# A nanobody against a Lentisphaerota response regulatory domain

## The starting design and how it sits

The target is a response regulatory domain-containing protein from Lentisphaerota, possibly just one domain of it. The binder is a 123-residue nanobody. Structures and binding outcomes alike are computed from modelled complexes, not measured.

Target sequence: MKKILILDDEKSLRFILRNIIERTGKYEIFESESLQEAVTLCKENKFDAIFLDHNVSDGVGWQIAEEIRRNPEPYGSPKIVGMSGSVPYNTDRKLFDFFMEKPFSACEIMPKISGILAESNMPPTGIDA

Starting design: QVQLVESGGGLAKPGGSLRLSCVATGTTLIIPRAGWYRQAPGKDRELVAEISLLGRTNYADSVKGRFTISRDDAKNAVYLQMSDLKSEDTAVYYCNIYLYLKYEGGAELYSYWGQGTRVTVSS

Structure prediction before any mutation:
């Protein structure tokens, strides 16, 4: 079963994302509200997709993306989705396979999440249009 | 304001052990990257060990198998366990940590250095 991590300190947002993800297939979903908890989960698991909020109480959630992009294989080579309510002008979009600005609705986001999660099931050479 | 408190240095005999500690005070932020550097008299400062946010480590060849870097995020602490000490390990050891400091519109990575702790290994 594919593993997904959600890091966001807003419970209502995690609930929305969980529901969207569950509608696209069967996944083992891990939730975190702090950077420290997310770091522990990444040490213990290889995720197929990771949803990372920018601003969390104990740091910047996107720090996980920076380390994974340097060397993704030990961490499962996950798809990385960035999230933020306010997009810094110097945001390095290359860290993310997809980026979501808050606020967002399920209708707007579900097709994109479904696409990202389908890509996580494909080998790295998925050129078949 | 962030300050680094280093401890654990001192005098050791060859083959002995010391444990260096570096605690970041004045912040609740998780340390994304940290390391220990050393500088012997008349030599350039060199990397000894480093540890990443997710716990990956890197060591200088001269200390591999003898030194272990670790971290305790609950205490904002970084440690260097030094074993099988040799005279060539004599140096001032410096803790280096990074923190992401948040501001309106983003965050920036800042580097902090300790004042250094002397380690002397002599027979």
């Amino acid at each position: 079963m594919k593993k997904i991590l959600i890091l966001d300190d807003e419970k209502s947002l995690r609930f929305i994302l969980r529901n969207i993800i569950e509608r696209t297939g069967k996944y083992e979903i891990f939730e975190s509200e702090s950077l420290q908890e997310a770091v522990t989960l990444c040490k213990e698991n290889k995720f197929d997709a990771i949803f990372l909020d920018h601003n969390v109480s104990d740091g910047v959630g996107w720090q996980i993306a920076e380390e994974i992009r340097r060397n993704p294989e030990p961490y499962g080579s996950p798809k990385i989705v960035g999230m933020s309510g306010s997009v810094p002008y110097n945001t390095d979009r290359k860290l993310f396979d997809f980026f979501m600005e808050k606020p967002f609705s399920a209708c707007e986001i579900m097709p994109k999440i479904s696409g990202i999660l389908a890509e996580s099931n494909m080998p790295p050479t998925g050129i078949d249009a | 304001q962030v300050q680094l408190v280093e401890s654990g240095g001192g005098l050791a005999k060859p083959g002995g052990s010391l444990r260096l500690s570096c605690v970041a005070t004045g912040t609740t932020l998780i340390i994304p990257r940290a390391g220990w550097y050393r500088q012997a008299p008349g030599k350039d400062r060199e990397l000894v060990a480093e540890i990443s946010l997710l716990g990956r480590t890197n060591y200088a060849d001269s200390v591999k198998g003898r030194f272990t870097i670790s971290r305790d995020d609950a205490k904002n602490a970084v440690y260097l366990q030094m074993s099988d000490l040799k005279s060539e390990d004599t140096a001032v050891y410096y803790c280096n940590i990074y923190l992401y400091l948040k501001y309106e519109g983003g965050a920036e990575l800042y580097s902090y250095w300790g004042q250094g702790t002397r380690v002397t290994v002599s027979s």

Numbering runs sequentially along each chain, without an antibody scheme. Substitutions are always in the binder.

CDR1 residues Leu29 and Ile30 rest on the target's loop residue Asp58, and Ile30 also reaches target Leu35 and Gln36. In CDR2, Leu53 and Leu54 cover a helical surface around target Val39, while their backbones and Ser52 hydrogen-bond to target Glu67. From CDR3, Tyr100 hydrogen-bonds to target Glu66, and Lys102 to the target loop between Asn55 and Gly59.

## Polar contacts at Glu67 and Asp58 of the target

The first step, Ser52Lys, brings a predicted decline from the starting design. Serine hydrogen-bonds to target Glu67, whereas lysine only lies against it and comes close to target Arg70. The lost bond and the neighbouring positive charge probably outweigh any attraction to the glutamate. Ser52 stays.

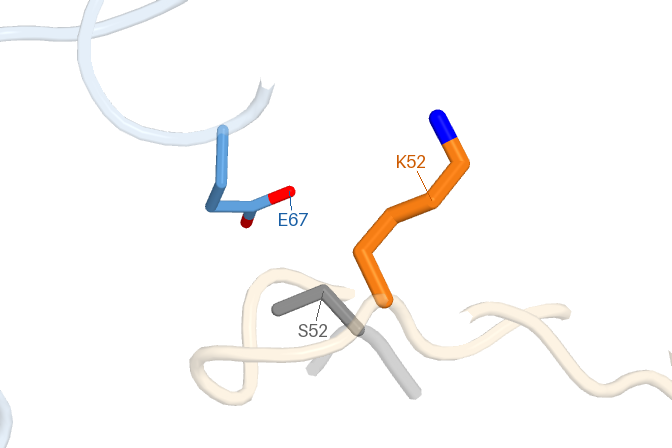
Ser52Lys beside target Glu67, with the old side chain in gray, the new one in orange and the target in blue. These views use one predicted model apiece and draw its polar contacts as dashes; the description keeps to bonds found in a majority of the models.

Modelling Ile30Thr suggests essentially unchanged binding. Threonine keeps the contact with target Leu35 and the backbone hydrogen bond to target Asp58. It gives up packing on target Gln36 and Asp58 but adds another hydrogen bond to Asp58, which may compensate. It is not adopted.

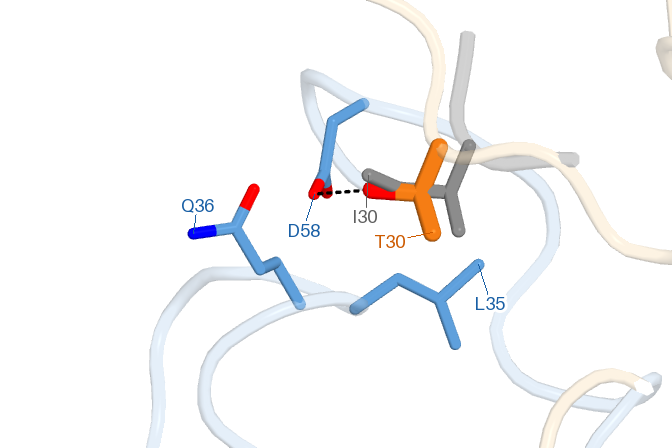
Ile30Thr with target Leu35, Gln36 and Asp58.

## CDR1 and CDR3 along the target loop

The predicted consequence of Leu29Tyr/Pro32Ser is stronger binding. Tyrosine extends the packing at position 29 from target Asp58 to Gly59, whose lack of a side chain plausibly leaves room for a ring. Proline only grazes target Gln63, while serine hydrogen-bonds to it. Binder Lys102 trades its hydrogen bond to target Asn55 for packing. Either substitution could account for the gain, and both enter the best design so far.

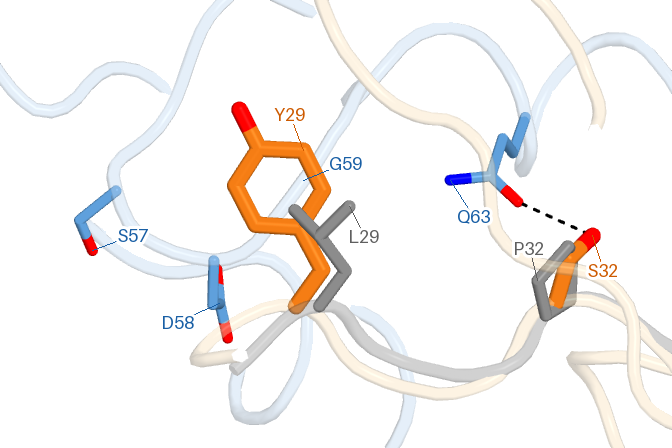
Leu29Tyr/Pro32Ser with target Ser57, Asp58, Gly59 and Gln63.

For Lys102Arg, the prediction shows no real departure from the best design so far. Arginine still lies against target Asn55 but lacks lysine's hydrogen bond to the backbone of target Val56. A new backbone bond between binder Gly105 and target Tyr89 may offset that loss. Lys102 remains.

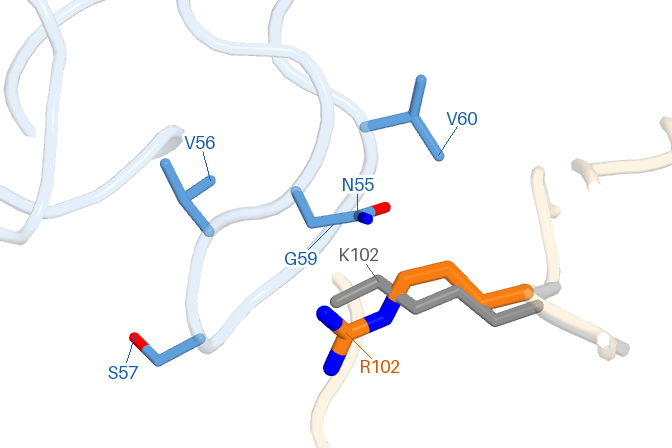
Lys102Arg beside the target stretch from Asn55 to Val60.

## CDR2 on the helices, with the neighbouring loops

Modelling Tyr29Phe/Leu54Met points to about the same binding. Phenylalanine covers target Asp58 and Gly59 as tyrosine does, so the hydroxyl appears dispensable. Leu54 touches target Val39, Glu67 and Tyr75; the flexible methionine adds Cys42, Lys43, Ile64 and Ile68 and keeps the backbone bond to Glu67. The wider contact brings the pair no evident gain, and neither is kept.

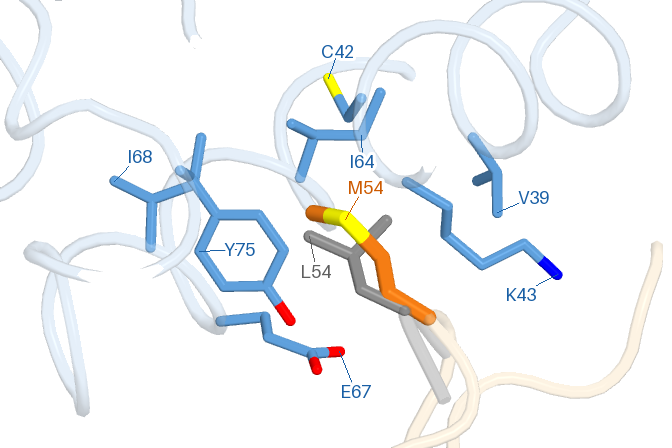
Leu54Met among target Val39, Cys42, Lys43, Ile64, Glu67, Ile68 and Tyr75.

With Arg56Ile/Lys102Leu, binding is expected to be preserved. Arg56 only skims the target in this model, whereas isoleucine settles against target Asn71 and Tyr75. Leu102 loses the bond to the target Val56 backbone but rests on target Asn55 and Val60. New packing may balance the lost polar contact. The pair is not carried forward.

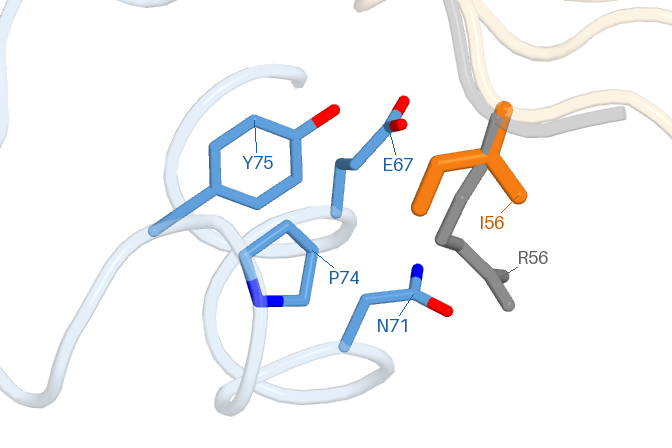
Arg56Ile with target Glu67, Asn71, Pro74 and Tyr75.

## CDR1 against the target's Leu35 and Gln36

For Ile30Leu, predicted affinity improves on the best design so far. Both isomers lie against target Leu35 and Gln36 and make the backbone bond to target Asp58. The only addition is binder Lys102 touching target Gly59, so the contacts hardly explain the gain. Leucine, which branches farther from the backbone, may simply fit better. Leu30 joins Tyr29 and Ser32 in the best design so far.

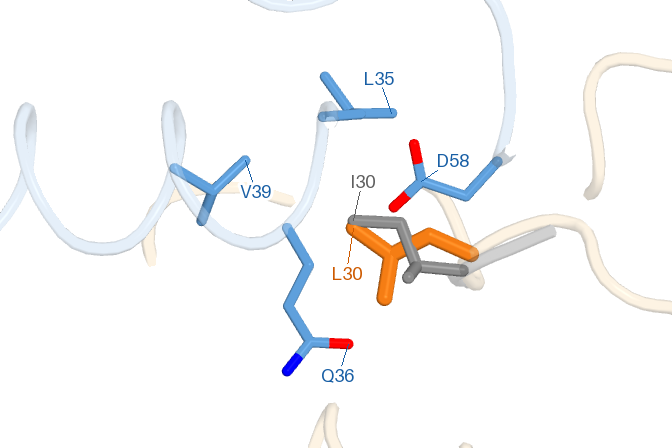
Ile30Leu with target Leu35, Gln36, Val39 and Asp58.

## The helical surface and its edges

Modelling Thr28Asn/Leu54Phe suggests poorer binding. Asparagine turns a glancing contact into a hydrogen bond with the backbone of target Ser57. Phenylalanine reaches the same target residues as methionine, but the backbone bonds from binder positions 53 and 54 to target Glu67 disappear. So do the salt bridge from framework Asp73 to target Lys43, present in the best design so far, and the Tyr100 bond to target Glu66. The rigid ring may displace CDR2, though this step cannot separate the substitutions. Both are dropped.

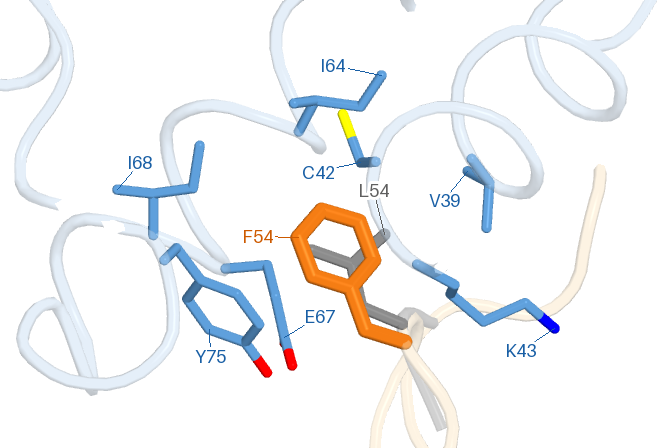
Leu54Phe among target Val39, Cys42, Lys43, Ile64, Glu67, Ile68 and Tyr75.

The computed consequence of Leu54Phe/Arg56Ile is weaker binding. Arg56 now hydrogen-bonds to target Tyr75, and isoleucine replaces that bond with packing on target Asn71 and Tyr75. Phe54 keeps its own backbone bond to target Glu67, but binder Leu53 loses its bond and the Asp73 salt bridge breaks. Since Ile56 was tolerated in an earlier pair, the ring is the likelier cause. Neither is kept.

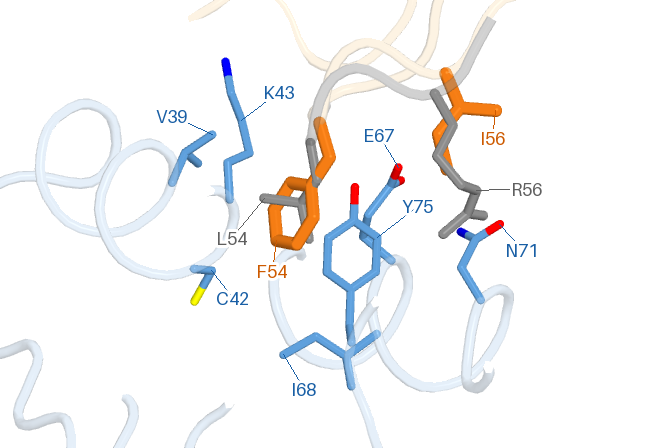
Leu54Phe/Arg56Ile with target Val39, Cys42, Lys43, Glu67, Ile68, Asn71 and Tyr75.

For Tyr29Leu/Gly106Asp, predicted affinity stays level with the best design so far. Leucine keeps target Asp58 but no longer reaches Gly59, while aspartate makes firmer contact with target Pro88 than glycine does. The two may cancel, or the ring at position 29 may contribute little. The design stays as it is.

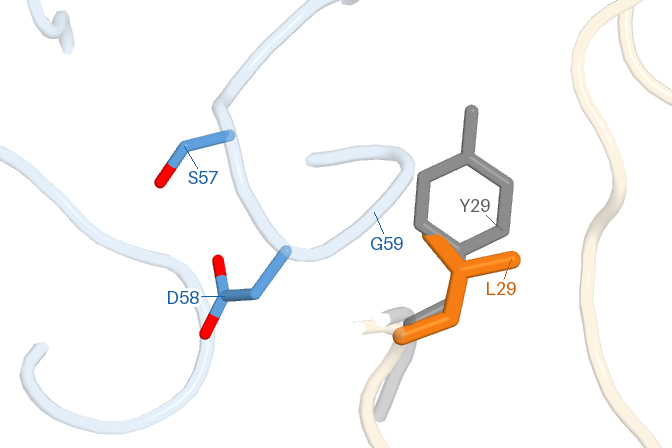
Tyr29Leu with target Ser57, Asp58 and Gly59.

Modelling Leu54Phe/Glu104Gly indicates poorer binding. Neither residue at position 104 makes lasting contact with the target. Phe54 again spreads across the helices, and both backbone bonds to target Glu67 are lost, along with the Asp73 salt bridge. New CDR3 backbone bonds to target Tyr89 and Asn90 apparently cannot compensate, and the pair is discarded.

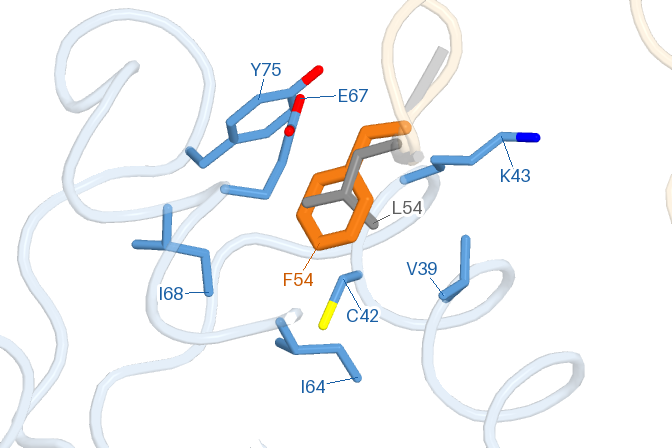
Leu54Phe with target Val39, Cys42, Lys43, Ile64, Glu67, Ile68 and Tyr75.

Leu53Met/Gly106Thr is expected to weaken binding. Methionine retains target Val39, Gln63 and the backbone bond to Glu67, but exchanges Ile64 for Leu35. Threonine leans on target Tyr89, while binder Lys102 loses its hold on target Val56 and Gly59. Either a poorer fit at position 53 or a shifted CDR3 could be responsible. Neither substitution is retained.

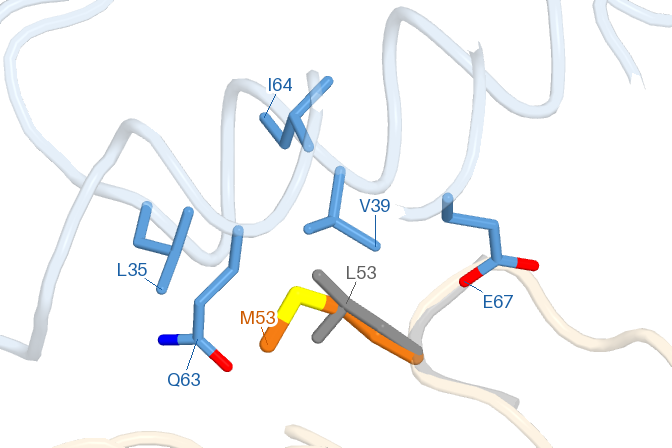
Leu53Met with target Leu35, Val39, Gln63, Ile64 and Glu67.

For Leu54Phe/Arg56Lys, predicted affinity falls below the best design so far. Lysine keeps the charge but not arginine's hydrogen bond to target Tyr75, which it only brushes. Phe54 again comes with the loss of both backbone bonds to target Glu67 and the Asp73 salt bridge. The pair is set aside.

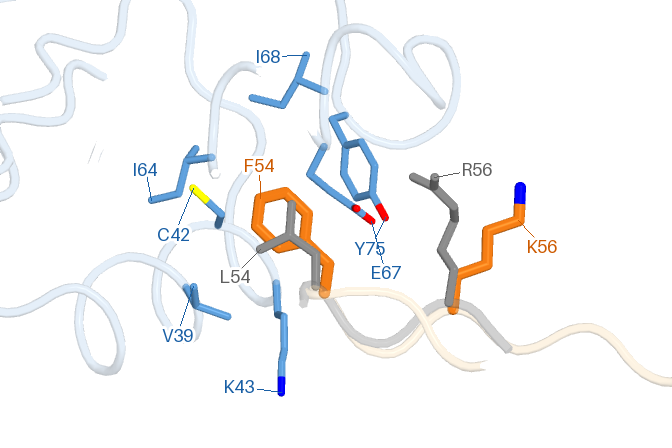
Leu54Phe/Arg56Lys with target Val39, Cys42, Lys43, Ile64, Glu67, Ile68 and Tyr75.

Modelling Leu54Phe alone suggests poorer binding, so this substitution is enough to cause a decline. Despite broader packing, both backbone bonds to target Glu67, the Asp73 salt bridge and the Tyr100 bond to target Glu66 are lost. Binder Arg33 pairs with Glu66 instead, but sits near the like-charged target Arg70. Because methionine reaches the same residues and was tolerated, the ring's bulk and rigidity are the likely problem. Leu54 stays.

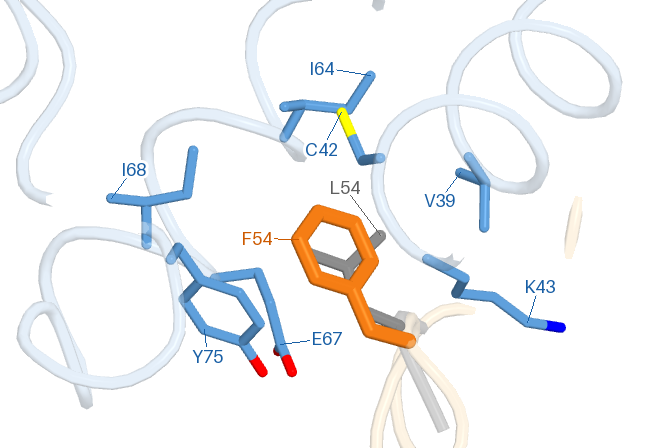
Leu54Phe against target Val39, Cys42, Lys43, Ile64, Glu67, Ile68 and Tyr75.

## The target loop from Asn55 to Val60

The predicted consequence of Tyr29Phe/Ala107Thr is preserved binding. Phenylalanine again matches tyrosine on target Asp58 and Gly59. Where alanine makes only light contact, threonine hydrogen-bonds to target Asn55 and rests on Val60. Binder Lys102 loses contacts with the same loop, so one anchor seems to replace another. The pair is not adopted.

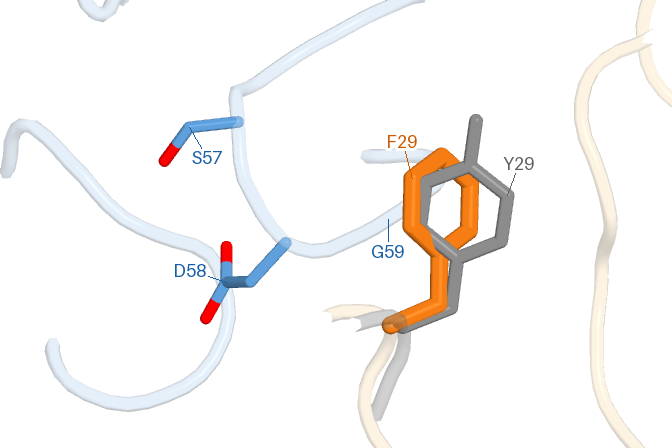
Tyr29Phe with target Ser57, Asp58 and Gly59.

## What the target wants from a binder

The best design overall carries Leu29Tyr/Ile30Leu/Pro32Ser. It is predicted to bind better than the start, with a confidently modelled interface.

Final design: QVQLVESGGGLAKPGGSLRLSCVATGTTYLISRAGWYRQAPGKDRELVAEISLLGRTNYADSVKGRFTISRDDAKNAVYLQMSDLKSEDTAVYYCNIYLYLKYEGGAELYSYWGQGTRVTVSS

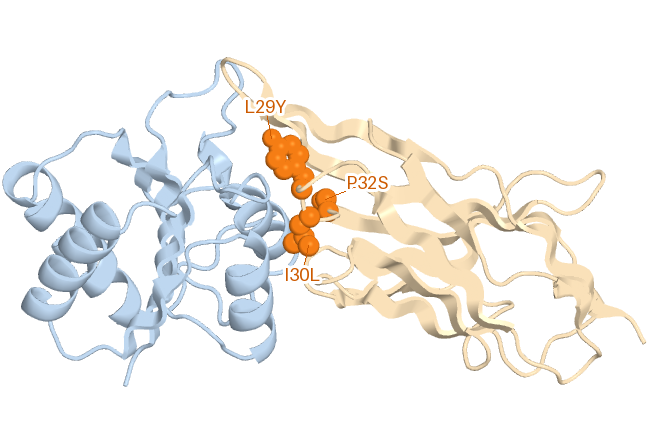
The final complex, with the target in pale blue, the binder in pale orange and the side chains that differ from the start as orange spheres.

In CDR1, the predictions favor leucine at position 30, against target Leu35 and Gln36. They also favor Tyr29 over target Asp58 and Gly59 together with a small polar Ser32 facing target Gln63, although phenylalanine and leucine at 29 are tolerated in the pairs tried.

In CDR2, they favor Ser52 and leucines at 53 and 54, which cover target Val39 while all three positions hydrogen-bond to target Glu67. Framework Asp73 and CDR3 Tyr100 support this arrangement through target Lys43 and Glu66, though neither was varied. Positions 56 and 102 appear more permissive.

The substitutions to avoid are lysine at 52, phenylalanine at 54 and the Leu53Met/Gly106Thr pair. On this surface, the predictions favor keeping the hydrogen bonds to target Glu67 and the salt bridge to target Lys43 over adding bulk to touch more residues.